Researcher: What surface does this 88-residue minibinder cover? The target is a bacterial DUF3368 domain-containing protein.

Target: MIISNATPLIAFAKINQLSLLRQIVGELTIPDAVAKEISDYTHNKTGFIDLEQETWINRQAITAKEQLALLLPSLDRGEAEVITLALEEKAKLVLIDELTGRKVAESLNLNVFGSVGILIKAKQLGEIEEVKPFLDAMLKQGIYFSQRFIDAVIQLMGEA

Starting binder: MERLFERLRAFLREMADGLSDDQIDAIMEKLERVANGDSDASYSDLYDDVGDDEAFIVDLIIEIVVIYPSLVFDDDDDDDFAAFLARQ

Modeller: A mostly helical face, with a nonpolar stretch formed by Phe113, Ile120, Phe149, Ala152 and Leu156, and charged residues such as Arg102, Lys103, Glu106 and Arg148 alongside. All structures and binding outcomes here are computed, not measured. Each swap alters the binder's best sequence so far, the parent sequence, and the contact partners named are the target's.

Researcher: One variant combines serine 44 to alanine with aspartate 53 to glutamate. Ser44 rests against Glu106 and Ser107, while Asp53 grazes Arg148. Say whether the pair raises binding.

Modeller: It does, in the prediction, and both swaps enter the parent sequence. Their contacts stay the same. Both new residues favor helices, which may help, but neither can be credited alone.

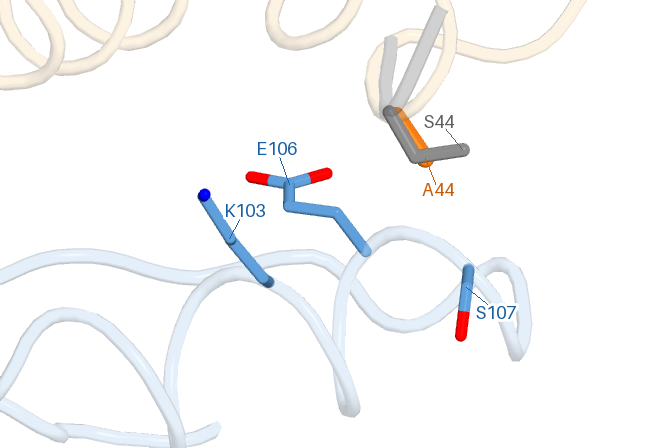
Serine 44 to alanine near Lys103, Glu106 and Ser107, with the old side chain gray, the new one orange and target residues blue. Only one of the repeated predictions is pictured each time, with dashes for its possible hydrogen bonds; only those that persist from model to model count as bonds in the text.

Researcher: Glu63 forms a salt bridge with Arg102, touches Phe113 and Gly117, and hydrogen-bonds to the Gly114 backbone. Would glutamate 63 to glutamine be expected to raise or lower binding?

Modeller: Neither, most likely, so the parent sequence stays. The pose shifts and the salt bridge goes, but glutamine bonds to the backbones of Gly114 and Gly117, perhaps compensating.

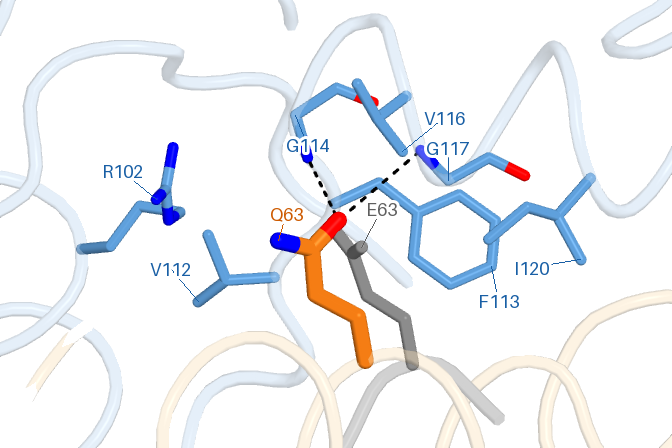
Glutamate 63 to glutamine, with Arg102, Phe113, Gly114 and Gly117.

Researcher: Val66 lies against Phe113. Should I expect valine 66 to glutamine to leave binding intact, or change it?

Modeller: Expect a change for the better, and this swap is kept. Glutamine still meets Phe113, while binder Arg7 gains a hydrogen bond to the Gln155 backbone and binder Phe84 reaches Lys123. A polar, helix-friendly residue may suit this spot.

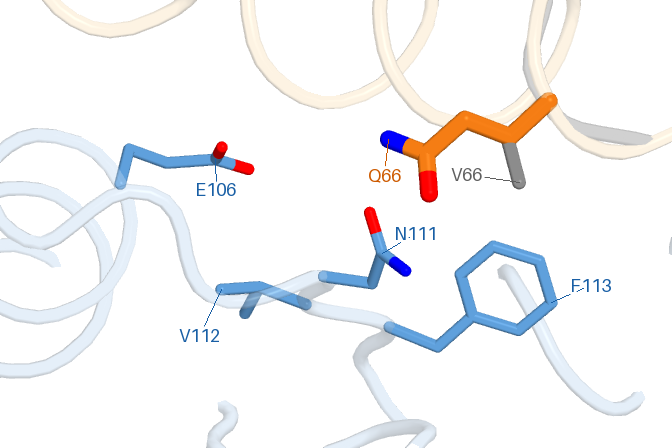
Valine 66 to glutamine, with Asn111 and Phe113.

Researcher: Tyr43 brushes Glu106, and Asp52 touches Leu99 and pairs with Lys103. Can a variant with tyrosine 43 to histidine and aspartate 52 to valine out-bind the parent sequence?

Modeller: No, it is predicted to fall far short. Histidine sits against Glu106, and valine keeps Leu99 but loses the salt bridge. That loss may contribute, though the two swaps can't be separated.

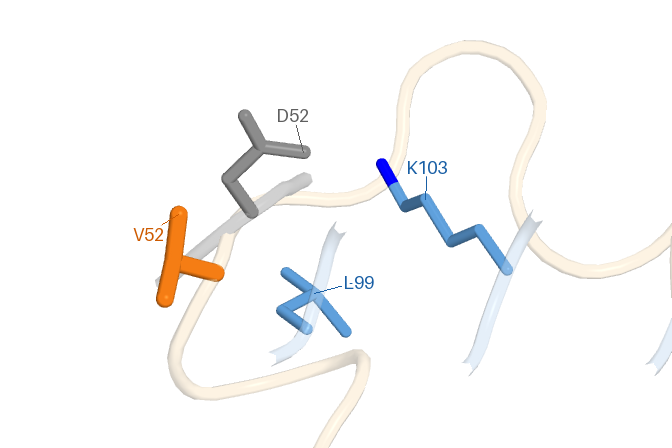
Aspartate 52 to valine, with Leu99 and Lys103.

Researcher: Take glutamate 63 to asparagine, at the residue linking Arg102 and Gly114. Claim: variant and parent sequence bind about equally. True or false?

Modeller: False; modelled binding is worse. Asparagine keeps Phe113 but bonds to the Val112 backbone instead. It is probably too short to hold the Gly114 bond that glutamine preserves.

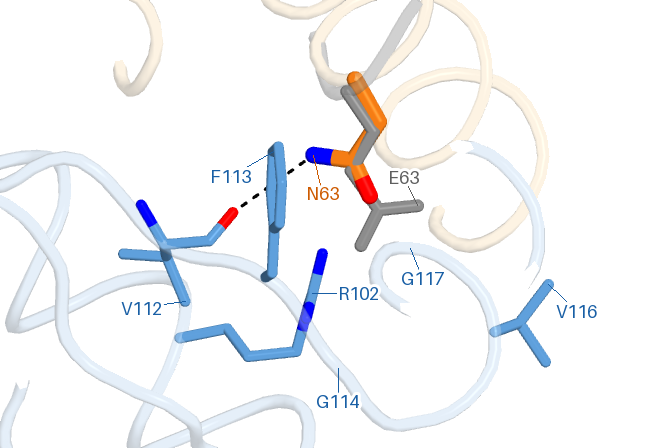
Glutamate 63 to asparagine, with Arg102, Val112 and Gly114.

Researcher: Leu60 nestles against Phe149, Ala152 and Val153. Does leucine 60 to phenylalanine hurt binding?

Modeller: Yes, it is predicted to. The ring reaches Val116 and Ile120 but leaves Ala152, and the pose shifts. The site seems too tight for the extra bulk.

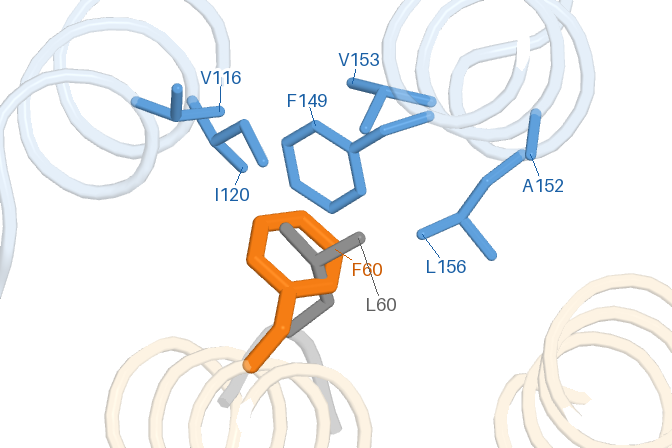
Leucine 60 to phenylalanine, with Val116, Ile120, Phe149 and Val153.

Researcher: Ile57 only skims Arg148, as Phe81 does Leu156. Say whether isoleucine 57 to methionine plus phenylalanine 81 to tyrosine raises binding.

Modeller: It doesn't; predicted binding is flat, and neither is kept. Methionine still skims Arg148, and tyrosine has no lasting contact, so both seem peripheral to the interface.

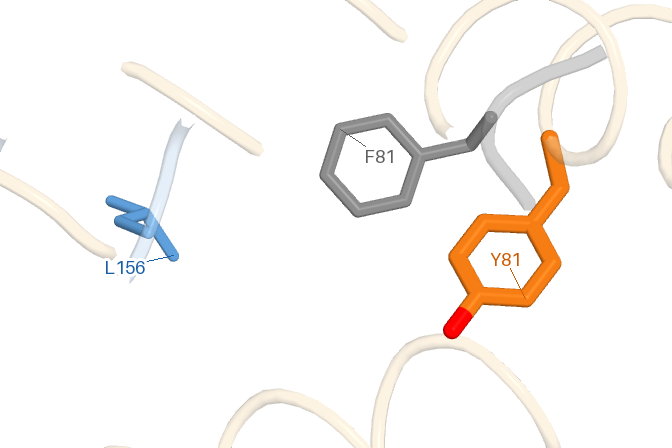
Phenylalanine 81 to tyrosine, with Leu156.

Researcher: Would isoleucine 57 to glutamate, at that same faint Arg148 contact, be expected to raise or lower binding?

Modeller: Lower it, most likely by a lot. Glutamate forms a salt bridge with Arg148, but the pose shifts and binder Arg7 and Glu14 lose Gln155. A nonpolar residue here may support the binder's own fold.

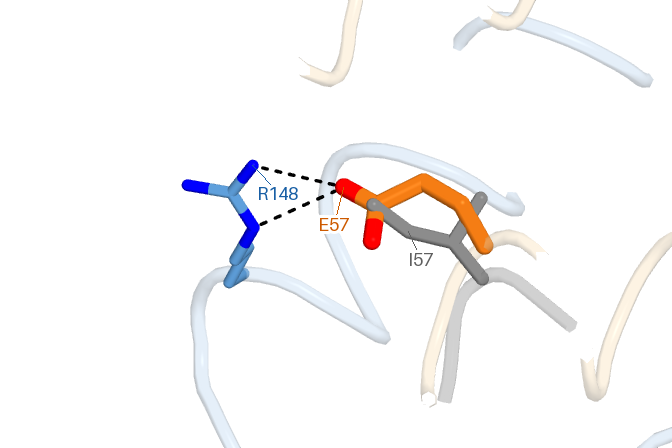
Isoleucine 57 to glutamate, with Arg148.

Researcher: Gln66 leans on Phe113. Should I expect glutamine 66 to leucine to change binding?

Modeller: Yes, for the worse, by prediction. Leucine adds a contact with Asn111, yet the Arg7 and Phe84 contacts that came with glutamine vanish. With valine also trailing glutamine, this position appears to prefer polarity.

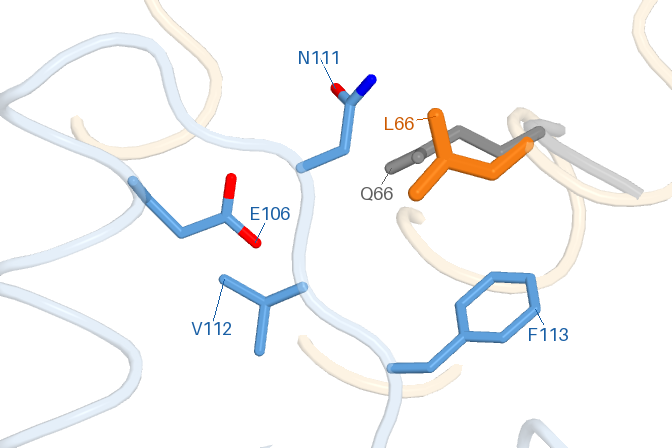
Glutamine 66 to leucine, with Asn111 and Phe113.

Researcher: Glutamate 63 to lysine replaces the partner of Arg102 and Gly114. Can this variant out-bind the parent sequence?

Modeller: No, its computed binding is far weaker. Lysine pairs with Glu106, but loses the Gly114 bond and puts positive charge beside Arg102, which probably repels it.

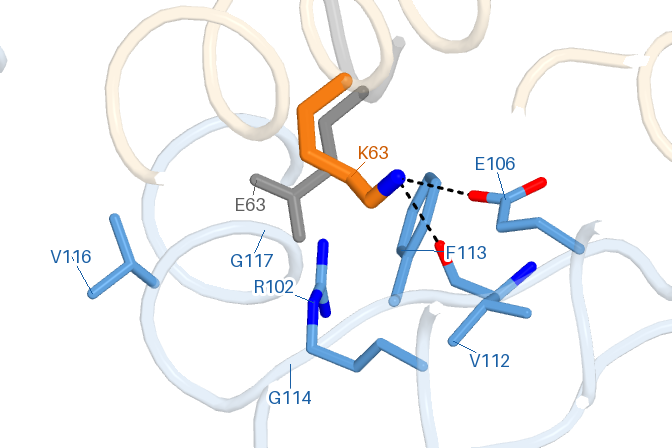
Glutamate 63 to lysine, with Arg102, Glu106 and Gly114.

Researcher: Ile64 contacts Ile120 and Leu156. Claim: isoleucine 64 to asparagine leaves binding about equal. True or false?

Modeller: False; the variant is predicted to bind much worse. Asparagine touches only Leu156. Placing a polar amide in this greasy patch likely costs hydration without offering a hydrogen-bond partner.

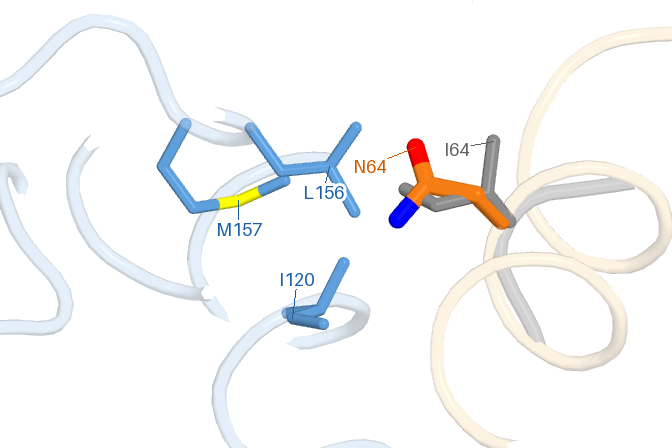
Isoleucine 64 to asparagine, with Ile120 and Leu156.

Researcher: Glu63 holds Arg102 and Gly114, and Tyr68 rests on Gln124. Does glutamate 63 to leucine with tyrosine 68 to asparagine hurt binding?

Modeller: Yes, the model has it weakening. Leucine retains Phe113 and Gly117 but can make neither polar link, and asparagine loses Gln124. Either swap could be responsible.

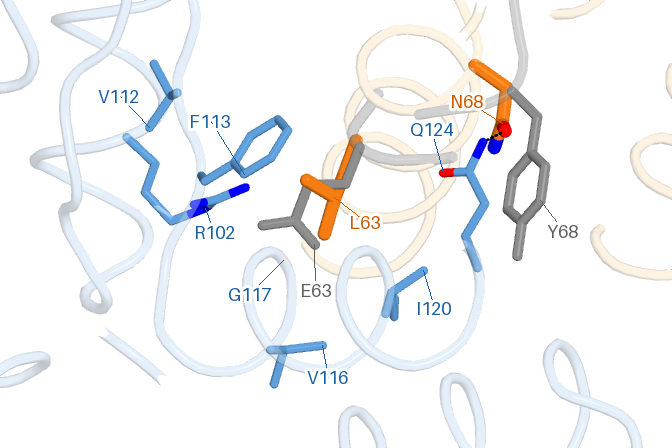
Glutamate 63 to leucine and tyrosine 68 to asparagine, with Arg102, Phe113 and Gln124.

Researcher: Phe11 covers Ala152 and Leu156, and Ala55 touches Leu99. Say whether phenylalanine 11 to histidine plus alanine 55 to serine raises binding.

Modeller: It doesn't; it lowers predicted binding. Serine keeps Leu99, while histidine makes no stable contact. The lost nonpolar cover is a plausible cause, though serine may share the blame.

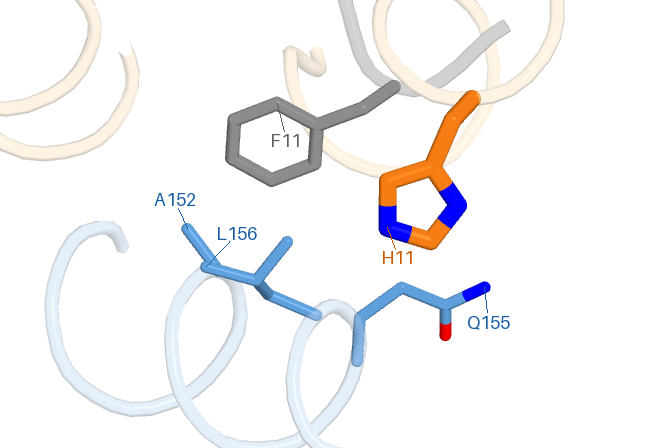
Phenylalanine 11 to histidine, with Ala152, Gln155 and Leu156.

Researcher: Glu53 hardly reaches Arg148. Would glutamate 53 to tryptophan be expected to raise or lower binding?

Modeller: Neither; it would likely leave binding unchanged, and isn't kept. Tryptophan spreads over Arg148, Phe149 and Ala152, but binder Tyr47 and Asp52 lose Leu99, possibly cancelling the gain.

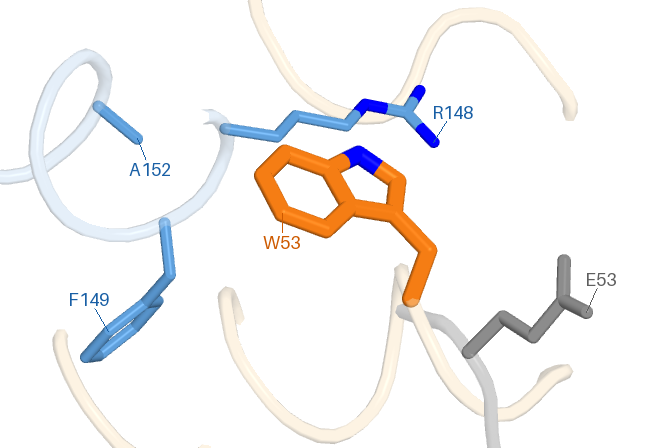
Glutamate 53 to tryptophan, with Arg148, Phe149 and Ala152.

Researcher: Asp59 forms a salt bridge with Arg102. Should I expect aspartate 59 to serine to leave binding intact?

Modeller: Yes, expect it intact, and the parent sequence stands. Serine scarcely meets Arg102, and binder Asp52 also loses its pairing with Lys103. These bridges seem dispensable, perhaps because Glu63 is still there for Arg102 and binder Tyr47 gains a bond to Glu106.

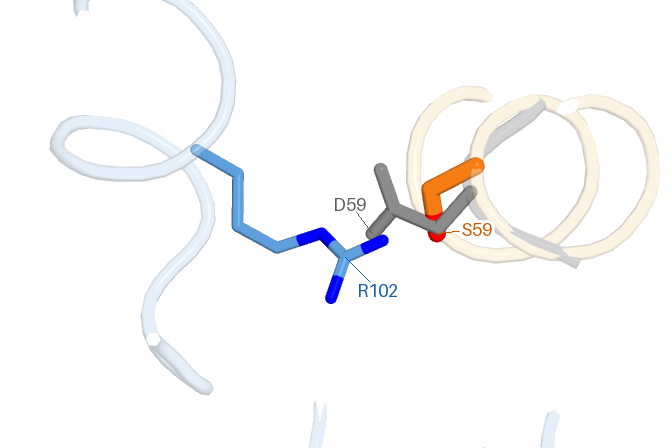
Aspartate 59 to serine, with Arg102.

Researcher: Can phenylalanine 11 to tryptophan, at the ring lying on Ala152 and Leu156, out-bind the parent sequence?

Modeller: Yes, it is predicted to, and the swap is carried forward. Tryptophan keeps both contacts, adds Gln155 and hydrogen-bonds to the Ala152 backbone. A broader ring with a hydrogen-bond donor likely explains the gain.

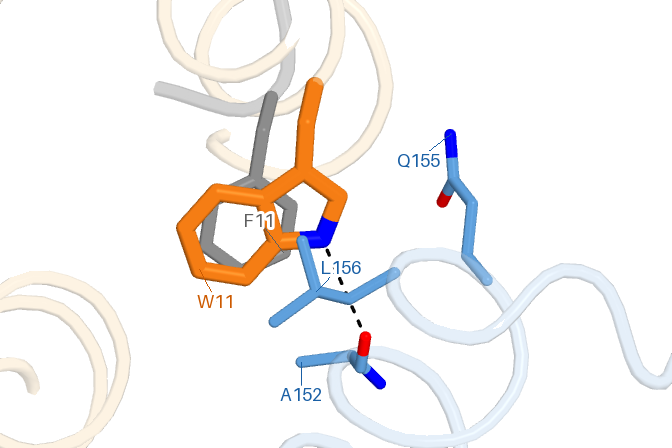
Phenylalanine 11 to tryptophan, with Ala152, Gln155 and Leu156.

Researcher: Phe56 sits against Arg148, Phe149 and Ala152. Claim: phenylalanine 56 to proline leaves binding about equal. True or false?

Modeller: False; computed binding is worse. Proline retains only Phe149, giving up the ring's coverage and probably straining the binder's helix.

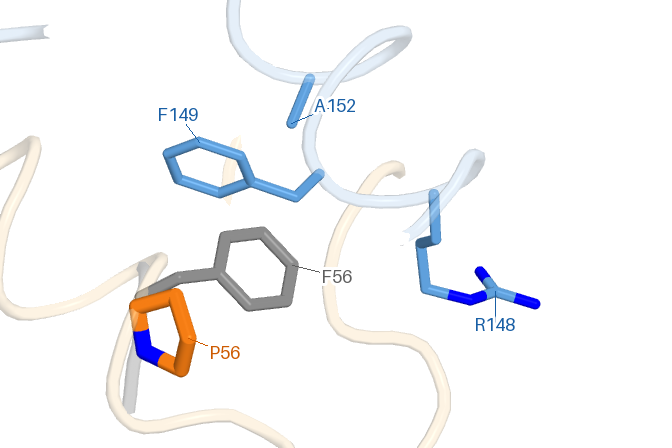
Phenylalanine 56 to proline, with Arg148, Phe149 and Ala152.

Researcher: Which design is best overall?

Modeller: The one carrying Trp11, Ala44, Glu53 and Gln66. It is predicted to bind far better than the start, with a confidently modelled interface.

Final binder: MERLFERLRAWLREMADGLSDDQIDAIMEKLERVANGDSDASYADLYDDVGDEEAFIVDLIIEIVQIYPSLVFDDDDDDDFAAFLARQ

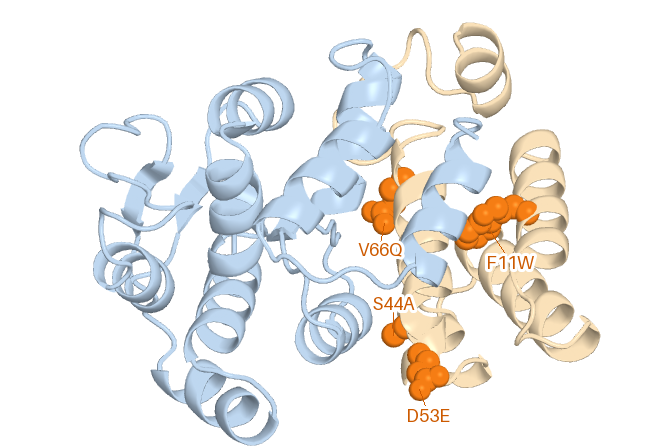
The final complex, target pale blue and binder pale orange, with side chains that differ from the start as orange spheres.

Researcher: What does this target want from a binder?

Modeller: The predictions favor nonpolar cover of the Phe149 to Leu156 patch: tryptophan at binder position 11, phenylalanine at 56, leucine at 60 and isoleucine at 64. At 63 they favor glutamate or glutamine, long and polar enough to bond to the Gly114 backbone, and at 66 glutamine beside Phe113. Ala44 and Glu53 are supported only as a pair, while 53 and 59 tolerate change.

They disfavor positive charge at 63, extra bulk at 60, proline at 56, a polar residue at 64 and an acid at 57. An added salt bridge or contact is no assurance of better predicted binding, especially when the rest of the interface moves to accommodate it.